# Shaping a minibinder against a Limnohabitans DUF3577 protein

The starting design is a helical minibinder of 70 residues that rests mainly by its first helix on its target, a DUF3577 domain-containing protein from unclassified Limnohabitans.

Target: MSEINTQSSANASNSAKQQGNNYVDMHTMGIGYLSRVREVPVRKGKPFVSCSISGFHGEKGVEDGMTFVPFDVKAASAQAHDVLKQFETQANDRDCKVMIKFRIGDQYIDTYRVTRGDRAGQIGYVLKGRLLQVTHVWIKAAGQSSYALAYEKPAAQPETPAQAPQADGTNG

Starting binder: QSAGALSDKQFIALMLLTDRFKEVIPPDSSEREIRRGFRRFARDAPVWQSLSRRQKRGALRLVVRMLRPQ

Predicted complex (target, then binder):
Amino acid sequence: MSEINTQSSANASNSAKQQGNNYVDMHTMGIGYLSRVREVPVRKGKPFVSCSISGFHGEKGVEDGMTFVPFDVKAASAQAHDVLKQFETQANDRDCKVMIKFRIGDQYIDTYRVTRGDRAGQIGYVLKGRLLQVTHVWIKAAGQSSYALAYEKPAAQPETPAQAPQADGTNG
Amino acid sequence: QSAGALSDKQFIALMLLTDRFKEVIPPDSSEREIRRGFRRFARDAPVWQSLSRRQKRGALRLVVRMLRPQ
Repeated sequence: MSEINTQSSANASNSAKQQGNNYVDMHTMGIGYLSRVREVPVRKGKPFVSCSISGFHGEKGVEDGMTFVPFDVKAASAQAHDVLKQFETQANDRDCKVMIKFRIGDQYIDTYRVTRGDRAGQIGYVLKGRLLQVTHVWIKAAGQSSYALAYEKPAAQPETPAQAPQADGTNG
Repeated sequence: QSAGALSDKQFIALMLLTDRFKEVIPPDSSEREIRRGFRRFARDAPVWQSLSRRQKRGALRLVVRMLRPQ
């Protein structure tokens, strides 16, 4: 468990305090397809943005050894919200593929009983979570055959040449 | 047509291999050091061995941009 790259944690002095303070830190980092970006209205306050992420899992290097886990998440930081809005059109275009590197927190299984159809009476499952961060977006646009980097999260900027010991931005 | 393009499977495998490489390369490595080091690191990886020469050139650009964003 503590085998996270130990160098990286020494200087993470900041942003988790603002966003994750009210939640237990259970995070998933991964690479996957972004789709179904949408605004969800609420009765009062600002609408939130949600999306689907197909996160890849499995054994790399094994023929057909990778598949994906579907997530239905809401943007839980201003950074995630803004990235989702920036790429909403491409993510909702069936002819585009949008690949992201992401961090999801507080994921959980939501269950329901299917009431109609040939699966009536069965338990349905929806995997939910909070989209904390998107660090990279690659797009393979319609008619193209390769991904191009379309977004990269900026490094946090020190206010003054922060001479504090090492601004360590290592993430794993 | 798209000589040098990676399939989605190749792209994902390359990104996962790059994450492994990131753990062992000094964080302030130059572009030349990244290219040389990645070639050594990836030499025996199936995804790398499967790439054409042109695909390898494109893959190295992706690795550099991932490790040294500009």

The binder's Phe11, Ile12 and Met15 cover a hydrophobic patch formed by the target's strand residues Ile31, Phe56, Met66, Met99 and Trp138. Around it, binder residues Asp8, Lys9 and Asp19 form salt bridges. All structures here, and every gain, loss or tie in binding, come from computation rather than measurement.

## Q1I/A5V/I12L

What do two more hydrophobic loop residues and a leucine in helix 1 do?

Result: Predicted affinity is lower than for the starting design. Originally, Gln1 has no stable contact, Ala5 lies against the target's Ser145 and Ser146, and Ile12 meets its Phe56, Met66 and Met99. The mutant cannot be placed reliably, and no single mutation can be blamed.

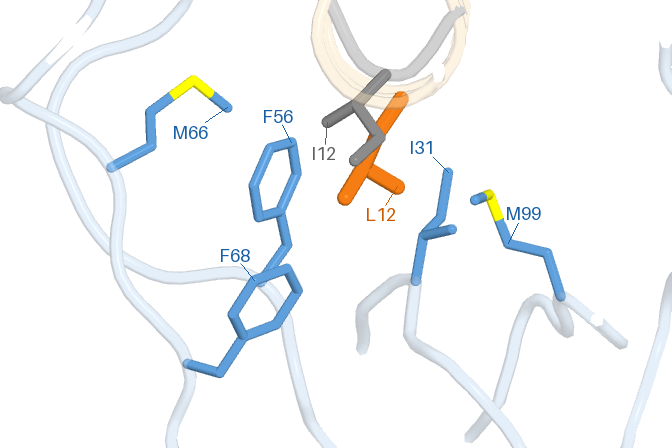
I12L beside target Phe56, Met66 and Met99, with the old side chain gray, the new one orange and target residues blue. These views use one predicted model apiece and draw its polar contacts as dashes; the description keeps to bonds found in a majority of the models.

## D8E

Does one extra methylene matter if the charge stays?

Result: The mutant scores far below the current lead, still the starting design. Asp8 hydrogen-bonds to the target's Tyr33 and Tyr147 and forms salt bridges with its Lys97 and Lys140. Glutamate yields no dependable model, suggesting that this network needs the carboxylate at aspartate's shorter reach.

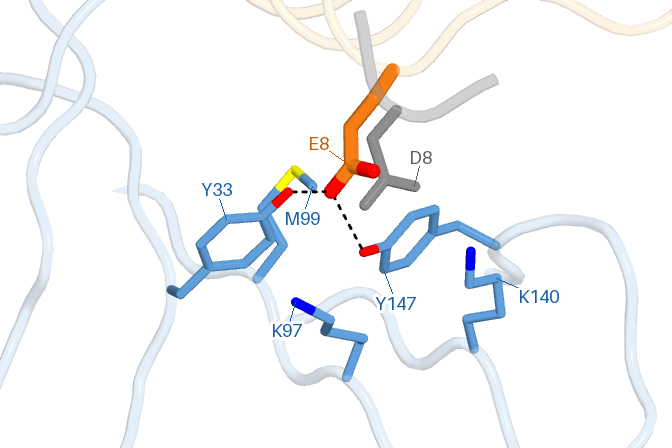
D8E with target Tyr33, Lys97, Lys140 and Tyr147.

## Q70N

What about shortening the binder's last side chain?

Result: Predicted affinity is essentially unchanged. Neither amide on this terminal loop keeps contact with the target, and Gln70 stays.

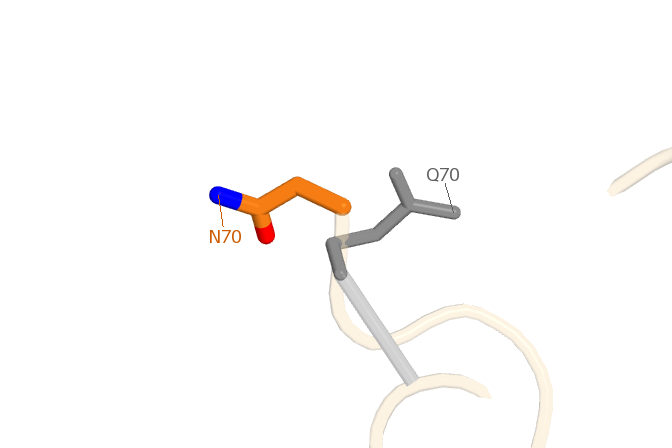
Q70N, with no target residue near enough to draw.

## A5F

How does an aromatic ring fare in the binder's opening loop?

Result: It scores below the current lead. Ala5 sits against the target's loop residues Ser145 and Ser146, but the placement with phenylalanine is too uncertain to reveal a cause.

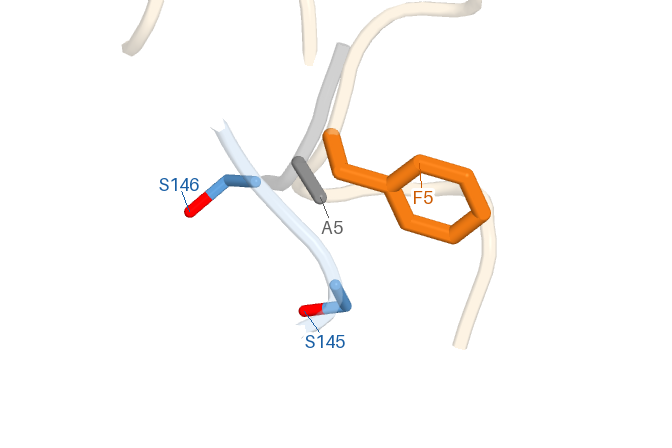
A5F beside target Ser145 and Ser146.

## F11Y

What happens when a ring in helix 1 gains a hydroxyl?

Result: Predicted affinity is much lower. Phe11 nestles against the target's Met99, Trp138 and Tyr147, whereas the mutant has no trustworthy arrangement. The hydroxyl may lack room, or a hydrogen-bond partner, in this largely nonpolar site.

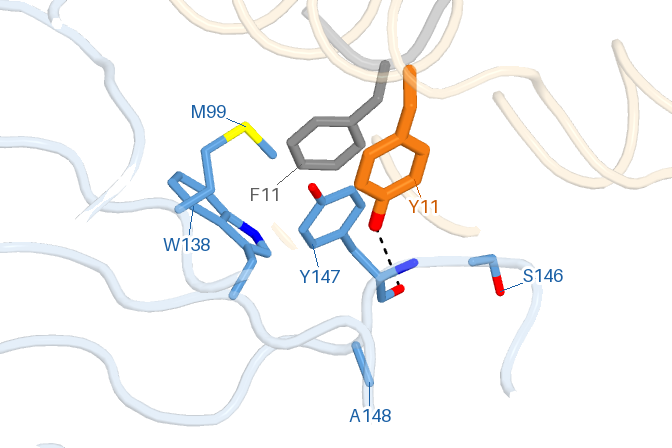
F11Y among target Met99, Trp138 and Tyr147.

## I12L/L16A/P26G

Suppose two helix 1 side chains change and a loop proline becomes glycine?

Result: This mutant scores below the current lead. Ile12 sits on the hydrophobic patch, Leu16 touches the target's Lys60, and Pro26 has no lasting contact. The mutant's position is unresolved. Both mutants containing I12L lose ground, but neither isolates it.

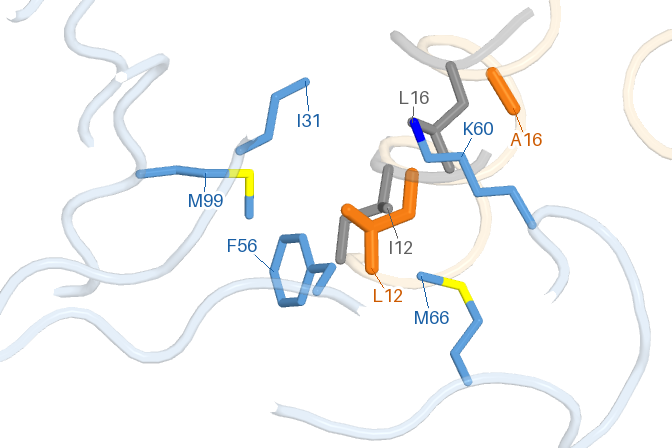
I12L and L16A near target Ile31, Phe56, Lys60, Met66 and Met99.

## M15V/W48Y/R68L

What follows from a smaller side chain in helix 1 and two mutations farther along the chain?

Result: Predicted affinity is much higher, and this mutant becomes the current lead. Val15 retains methionine's contacts with the target's Ile31 and Trp138 and adds its Lys101, although binder Lys9 loses its salt bridge to target Asp64. Positions 48 (helix 3) and 68 (a loop) have no persistent target contact before or after. Compact valine may seat the helix better, but the credit belongs to the three mutations together.

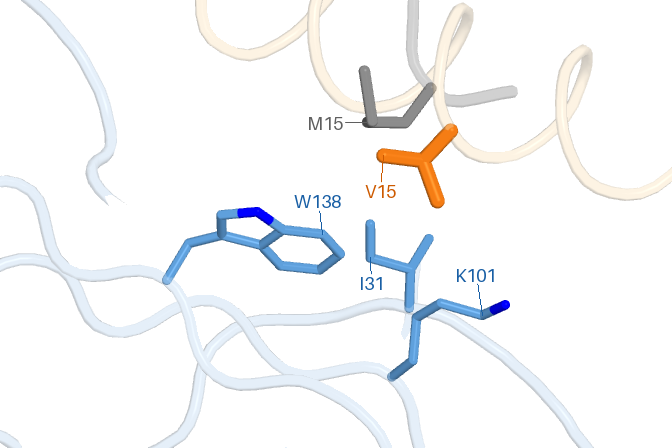
M15V with target Ile31, Lys101 and Trp138.

## P46R

What does replacing a proline in helix 3 do?

Result: The mutant scores above the current lead and replaces it. Neither residue engages the target consistently, so contacts do not explain the gain. Arginine may suit the helix better than proline, which lacks a backbone amide hydrogen.

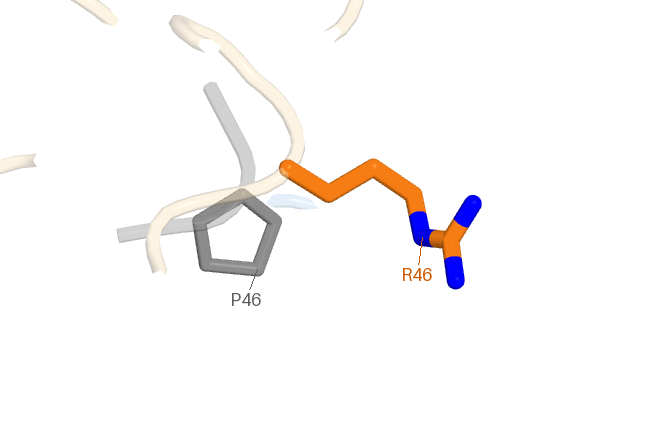
P46R, with no target residue in drawing range.

## A13L

And if an alanine in helix 1 grows into leucine?

Result: Predicted affinity is higher, so Leu13 joins the current lead. Alanine holds no steady contact, while leucine reaches the target's Phe56, plausibly extending the hydrophobic interface. Binder Lys9 also gains a salt bridge to target Glu59 and touches Asp64, and binder Arg20 is no longer close to the like-charged target Lys60.

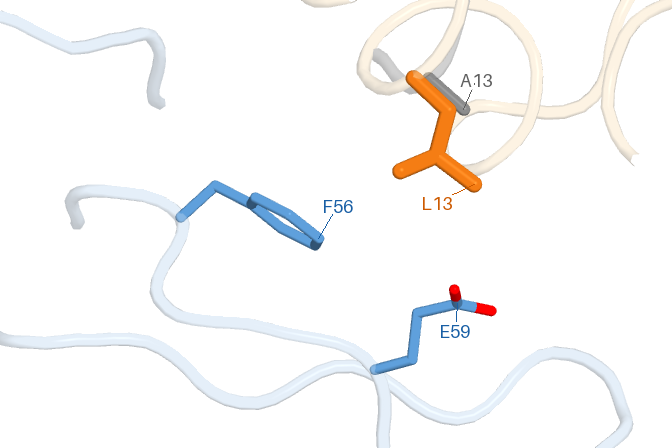
A13L beside target Phe56 and Glu59.

## G4F/L13Y/D19E

How do two new aromatic rings and a longer acid perform together?

Result: They score below the current lead. Loop position 4 stays unengaged, and Tyr13 keeps the target's Phe56 while adding Glu59. Glu19 still touches target Lys101 but lacks aspartate's salt bridge. Binder Lys9 loses its Glu59 salt bridge, its Asp64 contact and a hydrogen bond to the target's Gly65 backbone. These polar losses may outweigh the added packing, though the mutations cannot be judged separately.

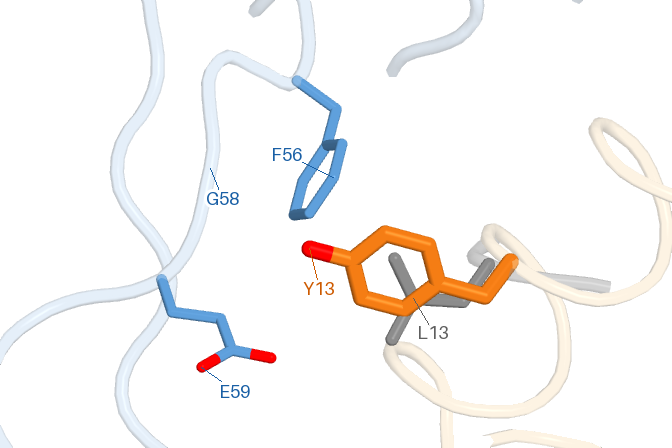
L13Y near target Phe56, Gly58 and Glu59.

## R65K

Are arginine and lysine interchangeable here in helix 4?

Result: The mutant scores about level with the current lead. Arg65 leans on the target's Leu149, whereas lysine only grazes its Glu152, so the Leu149 contact seems to contribute little. Arg65 is kept.

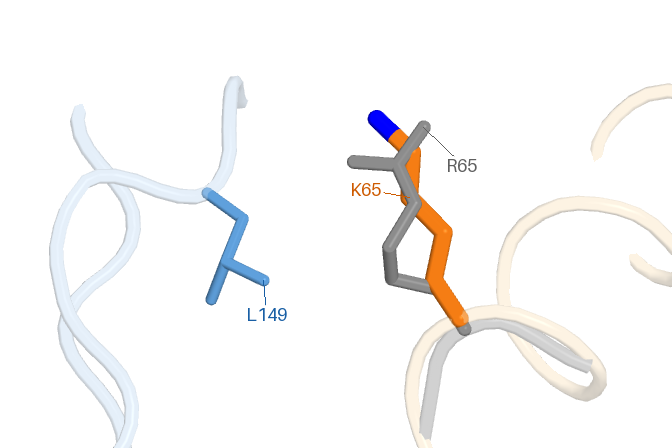
R65K near target Leu149.

## A5Y

What does tyrosine do in the opening loop?

Result: Predicted affinity hardly moves, and Ala5 remains. Alanine now only brushes the target's Ser145 and Ser146, and tyrosine's fuller contact with them brings no clear benefit. A5F was tested on a different lead, so the difference cannot be assigned to the hydroxyl.

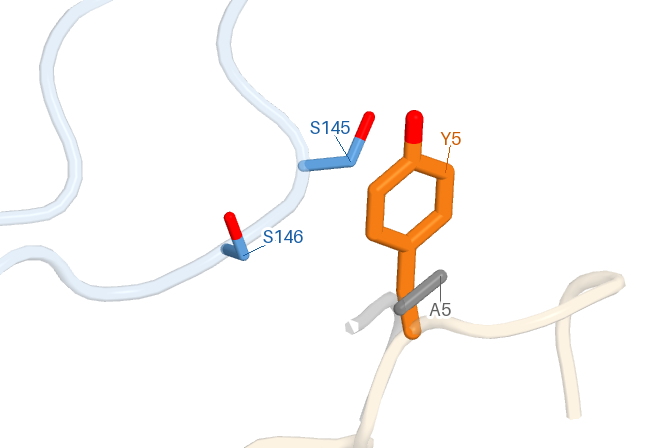
A5Y beside target Ser145 and Ser146.

## K9R/V15F/D19E

What if three side chains along helix 1 all get larger?

Result: The mutant scores far below the current lead. In the lead, Lys9 pairs with the target's Glu59, Val15 fits against its Ile31, Lys101 and Trp138, and Asp19 pairs with Lys101. No credible complex emerges for the mutant. Crowding at position 15 or altered salt-bridge geometry could be responsible.

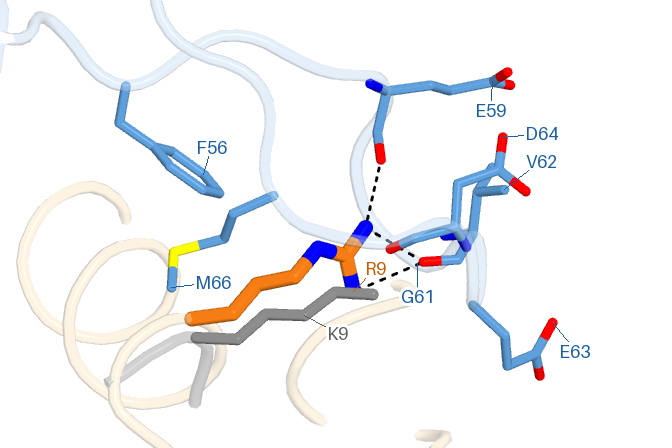
K9R near target Phe56, Glu59, Glu63, Asp64 and Met66.

## K9L

What comes of trading a charge in helix 1 for a hydrophobic side chain?

Result: Predicted affinity is lower. Leu9 contacts the target's Phe56, Lys60 and Met66, but cannot make lysine's salt bridge to Glu59 or its hydrogen bonds to the Glu63 and Gly65 backbone. Elsewhere, binder Asp8 gains contact with target Met66, and binder Leu62 leaves target Trp138. This acidic edge appears to prefer a positively charged hydrogen-bond donor.

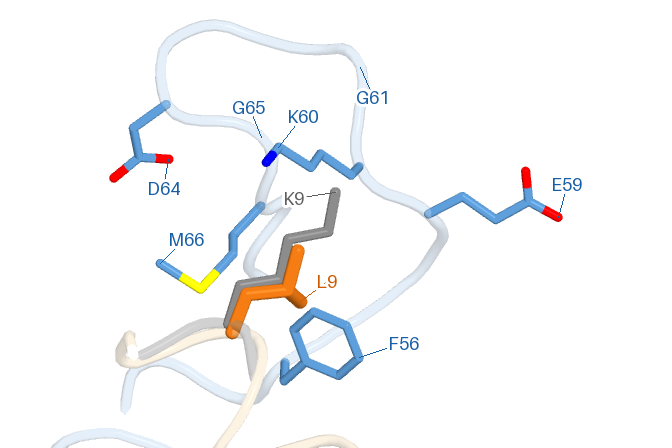
K9L near target Phe56, Glu59, Lys60, Gly65 and Met66.

## L6N/L16K/R65Q

What happens when two leucines turn polar and an arginine turns neutral?

Result: This mutant scores below the current lead. Loop position 6 swaps a faint contact with the target's Ser145 for one with Asp64, and Gln65 preserves the contact with target Leu149. Leu16 covers the target's Ile31 and Phe56, while lysine keeps only Phe56. Poorer hydrophobic coverage is a plausible cause, though L16K is not tested alone.

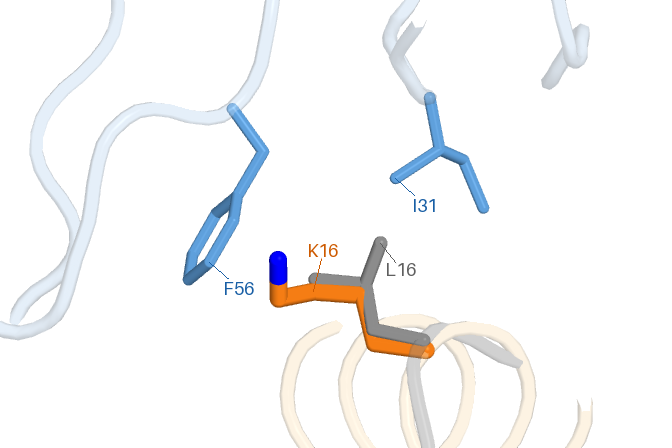
L16K beside target Ile31 and Phe56.

## The final design

The best design carries A13L/M15V/P46R/W48Y/R68L. Its predicted affinity is much higher than that of the starting design, and its interface is modelled with confidence.

Final binder: QSAGALSDKQFILLVLLTDRFKEVIPPDSSEREIRRGFRRFARDARVYQSLSRRQKRGALRLVVRMLLPQ

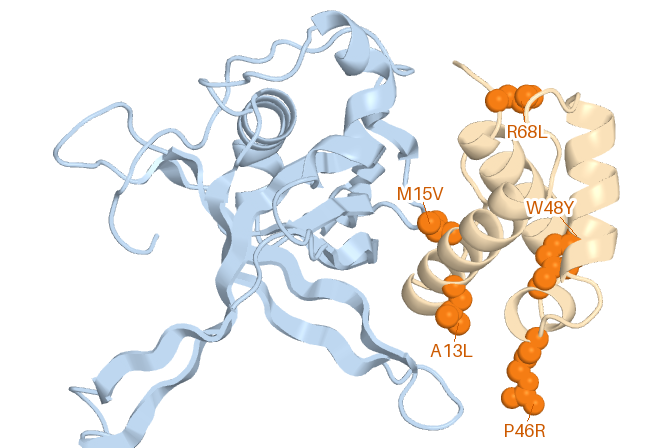
The final complex, with the target pale blue, the binder pale orange and side chains that differ from the start as orange spheres.

## What this target wants

The predictions favor a helix with a nonpolar face: binder Phe11 against the target's Met99, Trp138 and Tyr147, with aliphatic Ile12, Leu13, Val15 and Leu16 extending coverage across Ile31 and Phe56. From helix 4, binder Leu62 and Met66 also meet target Trp138. Support is most direct for Phe11 and Leu13, since positions 12, 15 and 16 change only in combinations.

Around that face, the predictions favor well-placed charges: binder Asp8 for the target's lysine and tyrosine cluster, Lys9 for Glu59 and the neighboring loop backbone, and, less certainly, Asp19 for Lys101. Away from the interface, they prefer arginine to proline at binder position 46.

They argue against lengthening Asp8, adding a hydroxyl to Phe11, making Lys9 hydrophobic, or enlarging positions 9, 15 and 19 together. Even a conservative mutation can be costly where a side chain already fits several target partners.